# Nanobody mutations at a helix and strand surface of a bacterial glutaredoxin domain

A phenylalanine on one of the target's helices is the most distinctive residue of this site, which also takes in a neighbouring strand and the C-terminal helix. The target is a bacterial glutaredoxin domain-containing protein, and the binder is a 124-residue nanobody. All structures and binding outcomes described here come from computation, and none has been measured.

Target sequence: MEFLLFTYPNCPKCEELKKYLKETNFEGQECSLVLKESKIKIREFLKFIKRDDKGAVIIPTLILQEDGQAVAVLNNREELEDWLRSRA

Starting nanobody: QVQLQESGGGLVQAGGSLKLSCTASGLTSNLLLMGWFRQIARKKREFVASINGFSGKTNYLDSVKGRFIISRDDAKNTLYLQMNSLKPEDTAVYYCAAANNVLSRTDVRSYDYWGQGTQVTVSS

The two are predicted to dock like this:
């Protein structure tokens, strides 16, 4: 299981999800959206990413991949816990 | 309120072909998993085919592999099932199904949204 975690600085929900991911055996990377390469990378997933009432991308966004396939788009720790439980 | 609507079912002779369509509406984001299930009379729904919304990778029930082709048109939010070399054993109600995230590709309980079904009848 591989992940891409899209974040911004000063994001408590991002830090909570990062801390939880360290307790897993998942491999992956944080993609801070202040970086150009992260802004380019997120474009691959924009059709699947959730947006708030104002149309802004919800952050954090966690993309889980299995054998090069996106299998989940999640926005917080609770969603990740639920998804992991449902797969067990 | 995602809604799925199937069409394209009907009566066909063995060896014939049909193409099923499923149009999705009410989407707030694209779905990562779409698939087809079928229900033979008095039996549980069984997996037929799935496609990953991001990668396009497909999976098939062994008995339809090589005869059925799942595909999608993102611009139309439409899922297809091309059914070739049809057999009487393929007679069933065919259901379109989808999920936001992938749990299991083959388990009916892992799909969040369902169409009402379309009848396919294959005569000998």
């Amino acid at each position: 299981m591989e992940f891409l975690l899209f974040t911004y600085p000063n994001c408590p929900k991002c830090e909570e999800l990062k801390k939880y991911l360290k307790e897993t055996n998942f491999e992956g990377q944080e993609c801070s959206l202040v970086l150009k390469e992260s802004k380019i990378k997120i474009r691959e997933f924009l059709k699947f990413i959730k947006r708030d009432d104002k149309g802004a991308v919800i952050i954090p966004t966690l993309i889980l991949q299995e054998d090069g396939q996106a299998v989940a788009v999640l926005n917080n720790r609770e969603e990740l816990e639920d998804w992991l439980r449902s797969r067990a | 309120q995602v809604q799925l609507q199937e069409s394209g079912g009907g009566l066909v002779q063995a060896g014939g072909s049909l193409k099923l369509s499923c149009t999705a509406s009410g989407l707030t984001s694209n779905l990562l998993l779409m698939g087809w299930f079928r229900q033979i009379a008095r039996k549980k729904r069984e997996f037929v085919a799935s496609i990953n919304g991001f990668s396009g990778k497909t999976n098939y029930l062994d008995s339809v592999k090589g005869r059925f082709i799942i595909s999608r048109d993102d611009a139309k939010n439409t899922l297809y099932l091309q059914m070739n070399s049809l057999k009487p054993e393929d007679t069933a109600v065919y259901y379109c199904a989808a999920a936001n995230n992938v749990l299991s590709r083959t388990d009916v309980r892992s799909y969040d949204y369902w169409g009402q079904g379309t009848q396919v009848t294959v005569s000998s």

Numbering runs sequentially along each chain and follows no antibody scheme. Initially, CDR1 lies against target Lys47 and Phe48, CDR2 spans from Phe48 to the strand at Gln69 and Ala70, and CDR3 follows that strand from Val71 to Val73 before reaching Trp83. Each step mutates the incumbent, the best design so far, and is compared with it.

## CDR2 beside the target strand

Step 1 is N52H, replacing an asparagine that hydrogen-bonds to the backbone of target Ala70. The variant ranks worse and is set aside. His52 keeps the bond, but binder Phe54 loses contact with Ala70. The bulkier ring may displace its neighbour, a cost apparently not offset by new polar contacts with target Gln69 and Lys47.

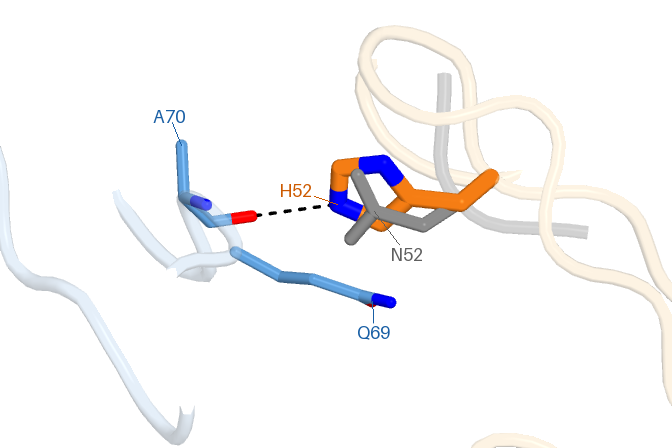
N52H near target Gln69 and Ala70, with the old side chain gray, the new one orange and target residues blue. Dashes in these pictures mark polar contacts in a single prediction; only those that persist from model to model count as bonds in the text.

In step 2, K57R exchanges a lysine resting against target Gln69. The mutation is predicted to be neutral and is not kept. Arg57 preserves that contact and adds a hydrogen bond to the backbone of target Asp67, so either long, basic side chain seems to serve.

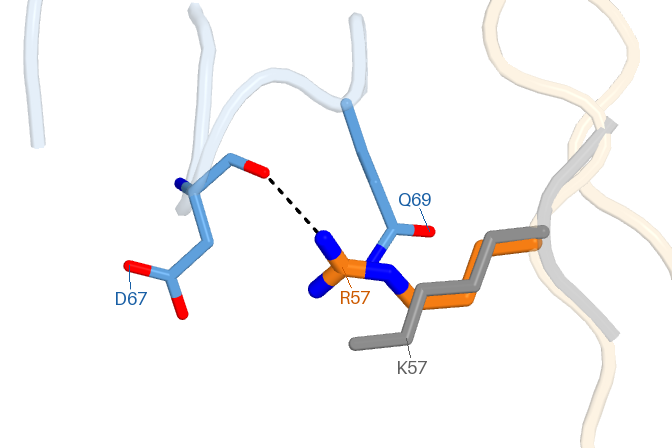
K57R with target Asp67 and Gln69.

Step 3, S55T, alters a serine that also touches target Gln69. Predicted affinity falls sharply, and the serine stays. No reliable binding pose emerges, so contacts offer no explanation, although a β-branched side chain could strain this CDR2 turn.

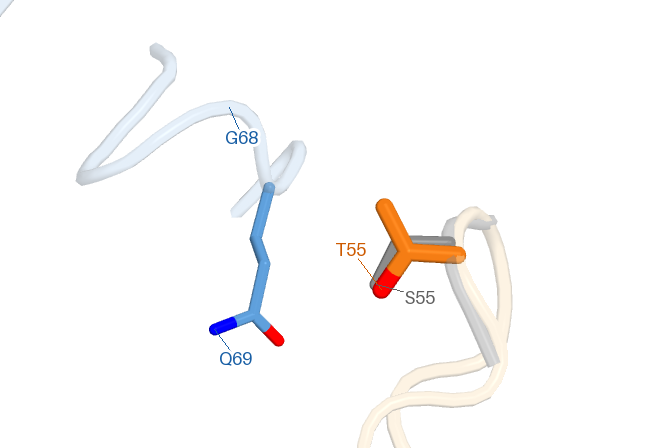
S55T with target Gly68 and Gln69.

## CDR1 at the target helix

Binder Ser29 lies against target Phe48, and step 4 makes S29I. This variant ranks far lower and is discarded. It cannot be placed on the target with confidence. Isoleucine might be expected to suit an aromatic neighbour, but its branching close to the backbone may disturb the loop.

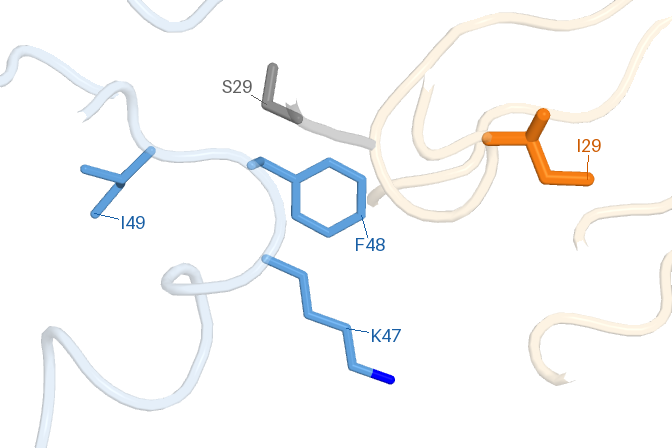
S29I laid onto the earlier design's pose, with target Lys47, Phe48 and Ile49.

Step 5 puts S29W at the same Phe48 contact. Predicted affinity is essentially unchanged, leaving the incumbent in place. Trp29 only grazes target Lys47, which loses its contacts with binder Asn30 but forms a salt bridge with framework Asp74. These changes may roughly cancel.

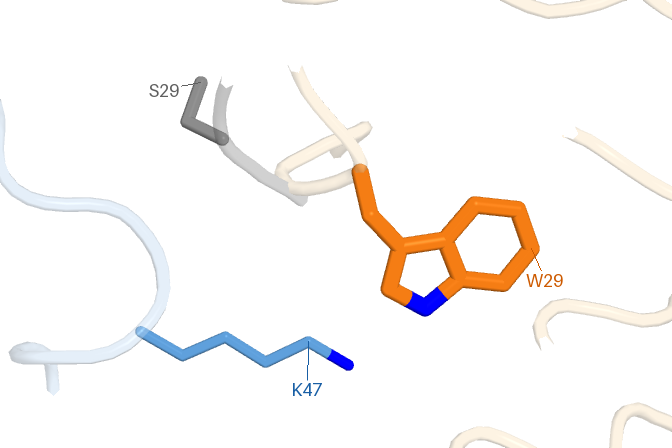
S29W with target Lys47, the old binder laid onto the new pose.

In step 6, S29N again replaces the serine beside target Phe48. Predicted affinity rises, and the variant becomes the incumbent. Asn29 still touches Phe48, while in CDR3 the backbone of Val102 gains a hydrogen bond to target Arg87 and binder Arg105 is no longer near that like charge. The benefit may be indirect, through a small adjustment of the pose.

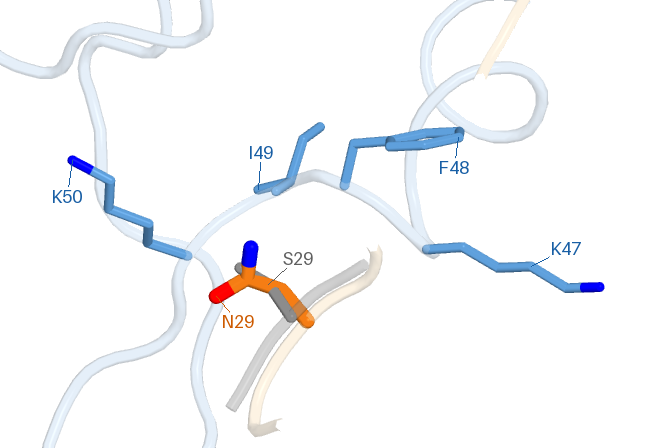
S29N with target Lys47, Phe48, Ile49 and Lys50.

## CDR2 and CDR3 along the strand

Step 7 combines F54E/R105N. Binder Phe54 nestles against target Phe45, Phe48 and Ala70, whereas Arg105 only brushes Glu66, Gln69 and Val71. The pair is predicted to be strongly deleterious and is dropped. No dependable pose is obtained. A glutamate among nonpolar groups could be costly to desolvate, but the two mutations cannot be separated.

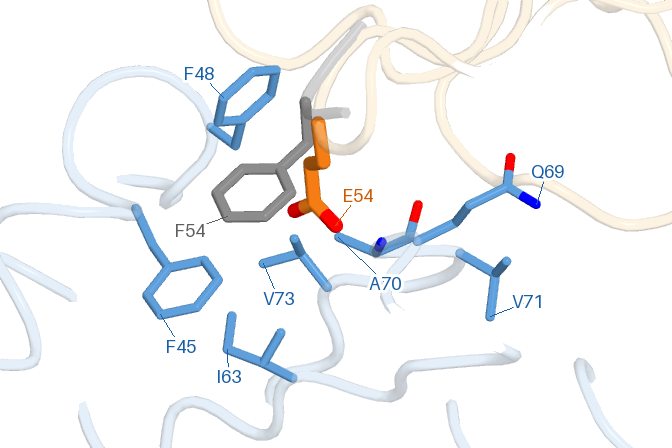
F54E laid onto the earlier design's pose, with target residues including Phe45, Phe48 and Ala70.

Step 8 is N101R/V102Y. Binder Asn101 touches target Ala72 and hydrogen-bonds to the Val73 backbone. Val102 pairs backbone to backbone with target Val71, lies against it, and bonds through its own backbone to Trp83 and Arg87. The double mutant ranks far worse and is not retained. Its pose is uncertain, and one or both larger side chains may obstruct the close approach that backbone pairing requires.

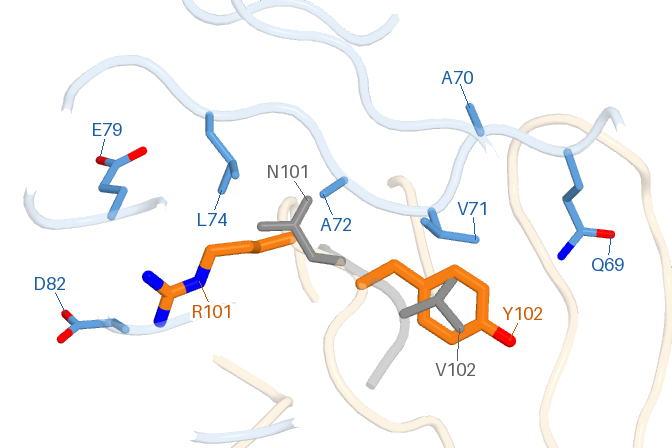
N101R/V102Y with target residues including Val71, Ala72, Leu74 and Glu79.

## CDR1 and CDR2 around Phe48

Step 9 introduces N30D/S55K. Binder Asn30 contacts target Lys47 and Phe48 and shares a backbone hydrogen bond with Lys47, while Ser55 touches Gln69. The pair ranks higher and is carried forward. Asp30 keeps the asparagine's contacts, and Lys55 only skims target Gly68 and Gln69. Binder Phe54 and Lys57 gain contacts with Gln69 and framework Asp74 forms a salt bridge with Lys47, though Val102 loses its bond to Arg87. Negative charge near Lys47 plausibly helps, but neither mutation can be credited alone.

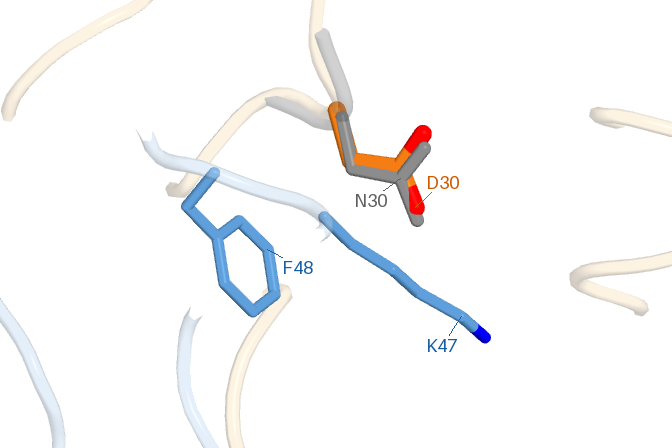
N30D with target Lys47 and Phe48.

Step 10, L31P, replaces a leucine in only glancing contact with target Phe48. It is predicted to be beneficial and joins the incumbent. Pro31 is just as marginal to the interface, so contacts do not explain the gain. Proline restricts the backbone and may hold CDR1 in a favourable shape.

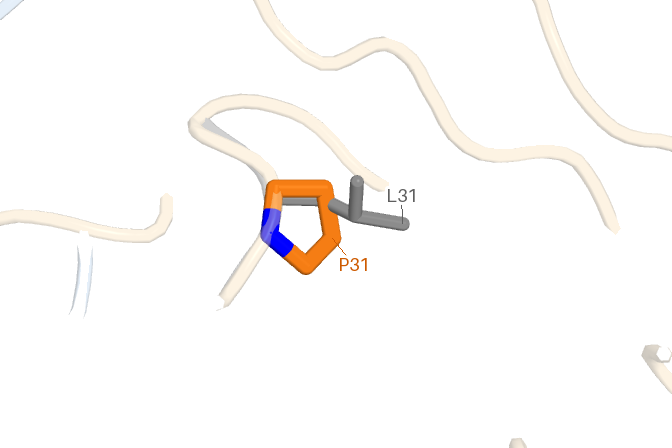
L31P, with no target residue close enough to be drawn.

Step 11 makes D30T, where the aspartate now has a salt bridge to target Lys47 alongside its earlier contacts. The variant ranks about level, and Asp30 stays. Thr30 exchanges the salt bridge for a hydrogen bond to the Lys47 backbone, keeping the backbone pairing and the contact with Phe48. A negative charge here therefore appears optional.

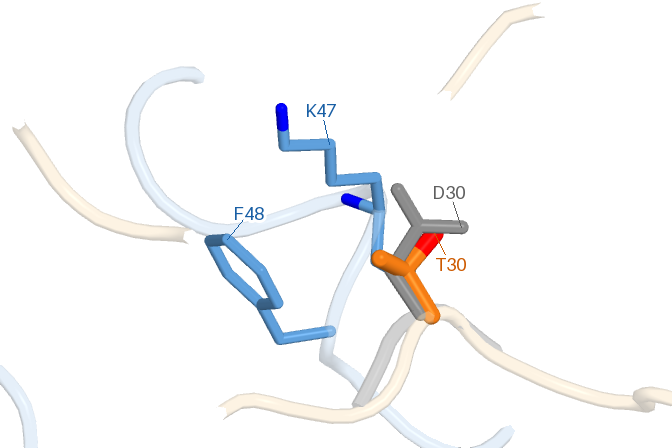
D30T with target Lys47 and Phe48.

In step 12, N29Y replaces the asparagine touching target Phe48. Predicted affinity hardly moves, and the incumbent stands. Tyr29 contacts Phe48 and also reaches target Lys50. Like tryptophan earlier, it suggests that this position has room for bulk but gains little from it.

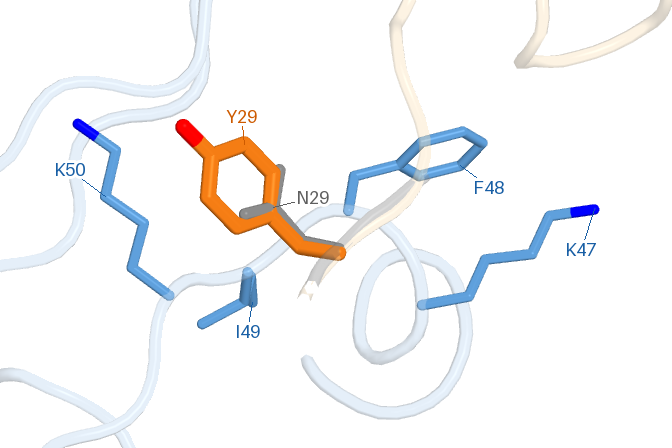
N29Y with target Lys47, Phe48, Ile49 and Lys50.

Step 13 is F54D, removing a ring that touches target Glu44, Phe45, Phe48, Gln69 and Ala70. The mutation is predicted to be neutral and is not adopted. Asp54 stays against Phe48 and Ala70 and hydrogen-bonds to the Ala70 backbone. The backbones of binder Lys55 and Gly56 bond to target Gln69, and Lys57 forms a salt bridge with target Asp67. This polar network may compensate for the lost aromatic packing.

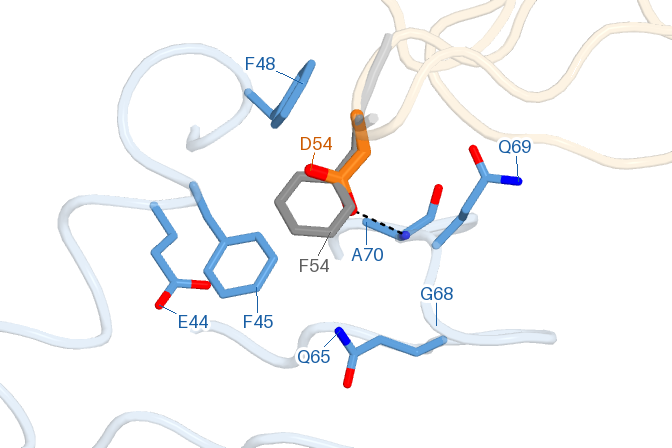
F54D with target residues including Phe45, Phe48, Gln69 and Ala70.

Step 14, L32K/F54E, changes the same phenylalanine together with binder Leu32, which sits against target Phe48, Ala70, Val71 and Ala72. Predicted affinity falls steeply, and both original residues remain. No credible pose results. Burying lysine in this nonpolar patch is a likely penalty, but F54E appears in both this pair and that of step 7 and could be responsible. The tolerance of aspartate argues against blaming negative charge alone.

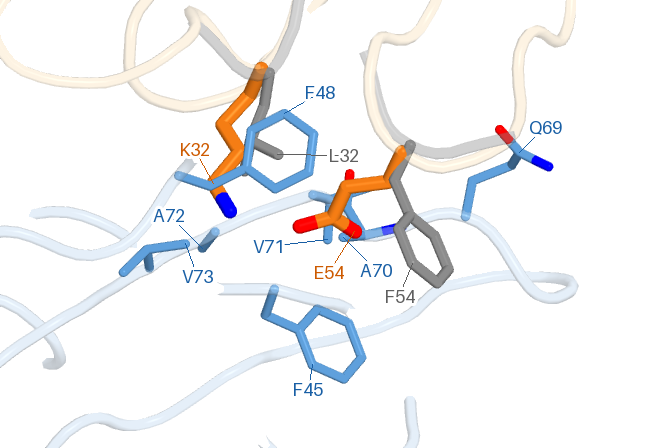
F54E from L32K/F54E, laid onto the earlier design's pose, with target residues including Phe48, Ala70 and Val71.

## CDR3 toward the C-terminal helix

Step 15 applies R105V to an arginine that just reaches target Val71. The variant ranks much the same and is not kept. Val105 has no persistent target contact, suggesting that the arginine contributes little.

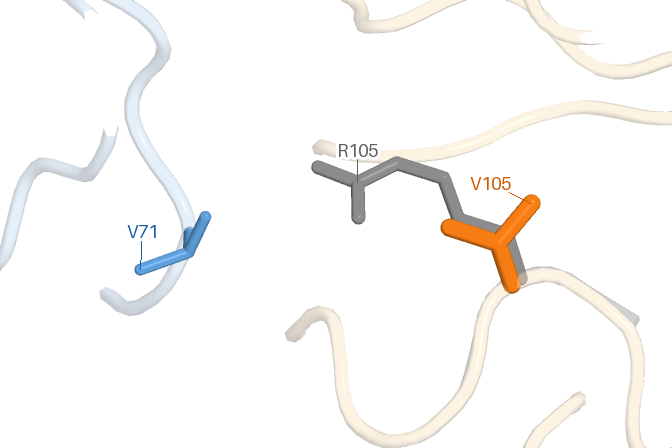
R105V with target Val71.

Binder Leu103 leans on target Trp83 and Ser86, and step 16 shortens it with L103V. Predicted affinity holds steady, so the leucine stays. Val103 touches target Ser86 and Arg87 instead, apparently an even exchange along this helix.

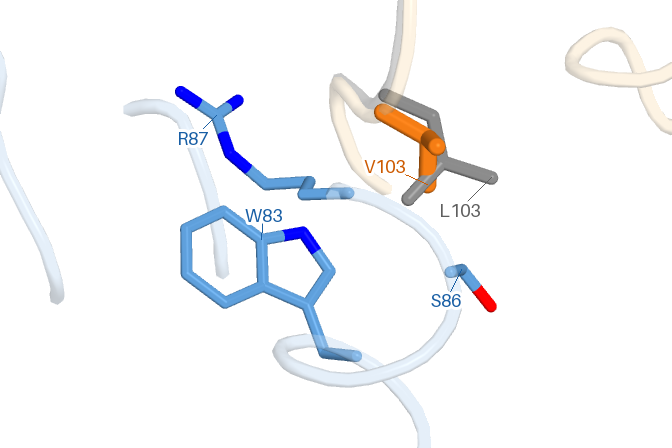
L103V with target Trp83, Ser86 and Arg87.

Step 17, V102I, enlarges the valine that pairs with target Val71 and bonds to Trp83. The change is predicted to be neutral and is not carried forward. Ile102 preserves these interactions, while CDR2 rearranges its hydrogen bonds with target Gln69 and loses the one to Ala70. The position's bonds come from its backbone, which may explain why an extra carbon matters little.

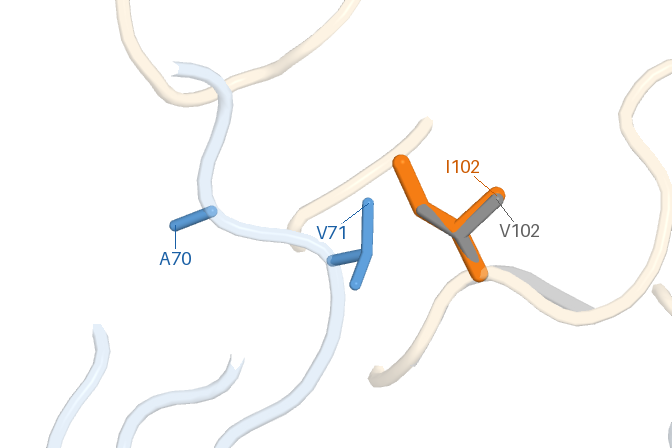
V102I with target Ala70 and Val71.

## The CDR2 turn and the start of CDR3

In step 18, G56N adds a side chain to a glycine at the fringe of target Gln69. The variant ranks neither higher nor lower, and the glycine is retained. Asn56 makes no lasting target contact. CDR2 loses some contact with target Gln69 and Glu44 while binder Leu32 gains Val73, changes that seem to balance.

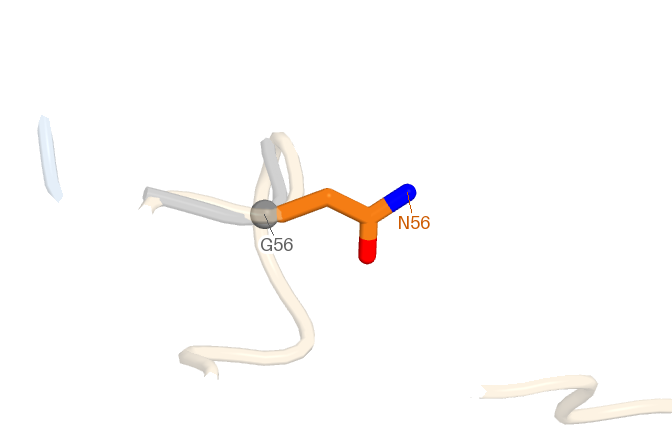
G56N, with no target residue close enough to be drawn.

Step 19 is F54W/N101W, replacing the ring beside target Phe45 and Phe48 and the asparagine at Ala72 and Val73. The pair ranks far worse and is set aside. Trp54 nevertheless reaches target Gln65 and bonds to the Glu44 backbone, and Trp101 spreads onto target Leu74, Glu79 and Trp83. Binder Val102, however, loses its hydrogen bond to Trp83. The added bulk may distort the fit, although neither tryptophan is isolated as the cause.

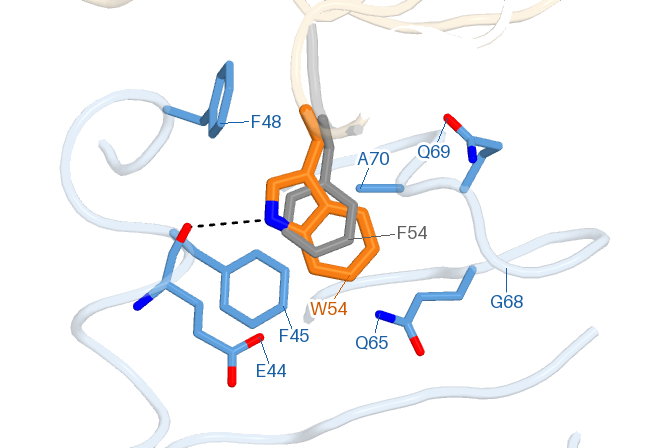
F54W with target residues including Glu44, Phe45, Phe48 and Gln65.

## The complex as a whole

The best design is the incumbent from step 10, carrying S29N/N30D/L31P/S55K. It ranks far better than the starting nanobody, and its interface is predicted with confidence.

Final nanobody: QVQLQESGGGLVQAGGSLKLSCTASGLTNDPLLMGWFRQIARKKREFVASINGFKGKTNYLDSVKGRFIISRDDAKNTLYLQMNSLKPEDTAVYYCAAANNVLSRTDVRSYDYWGQGTQVTVSS

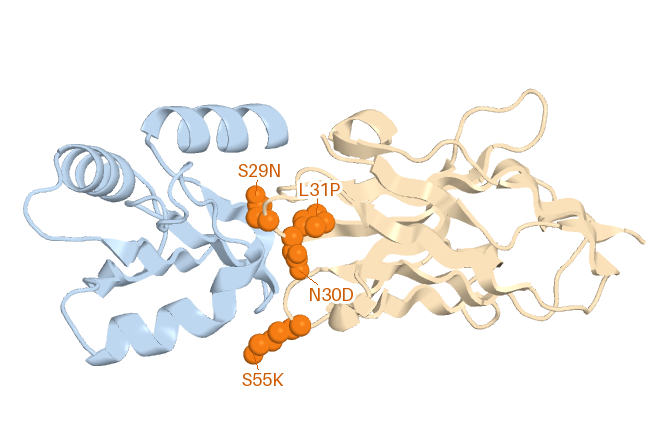
The final complex, with the target pale blue, the binder pale orange and side chains that differ from the start as orange spheres.

The predictions favour a binder that covers target Phe48 and Ala70 while hydrogen-bonding to the strand backbone through binder Asn52, Asn101 and Val102. Leu32 and Phe54 cover the nonpolar patch, although aspartate at 54 does about as well through polar contacts. Valine or isoleucine suits position 102, leucine or valine suits 103, and lysine or arginine suits 57, beside target Gln69. In CDR1, the favoured residues are asparagine or tyrosine at 29, aspartate or threonine at 30 against target Lys47, and proline at 31. Positions 56 and 105 appear to contribute little.

The predictions disfavour the β-branched isoleucine at 29 and threonine at 55, and less strongly histidine at 52. They also argue against the pairs that place glutamate at 54, including the one with lysine at 32, and those that put a large residue at 101 alongside added bulk at 54 or 102, though individual effects within these pairs remain unresolved.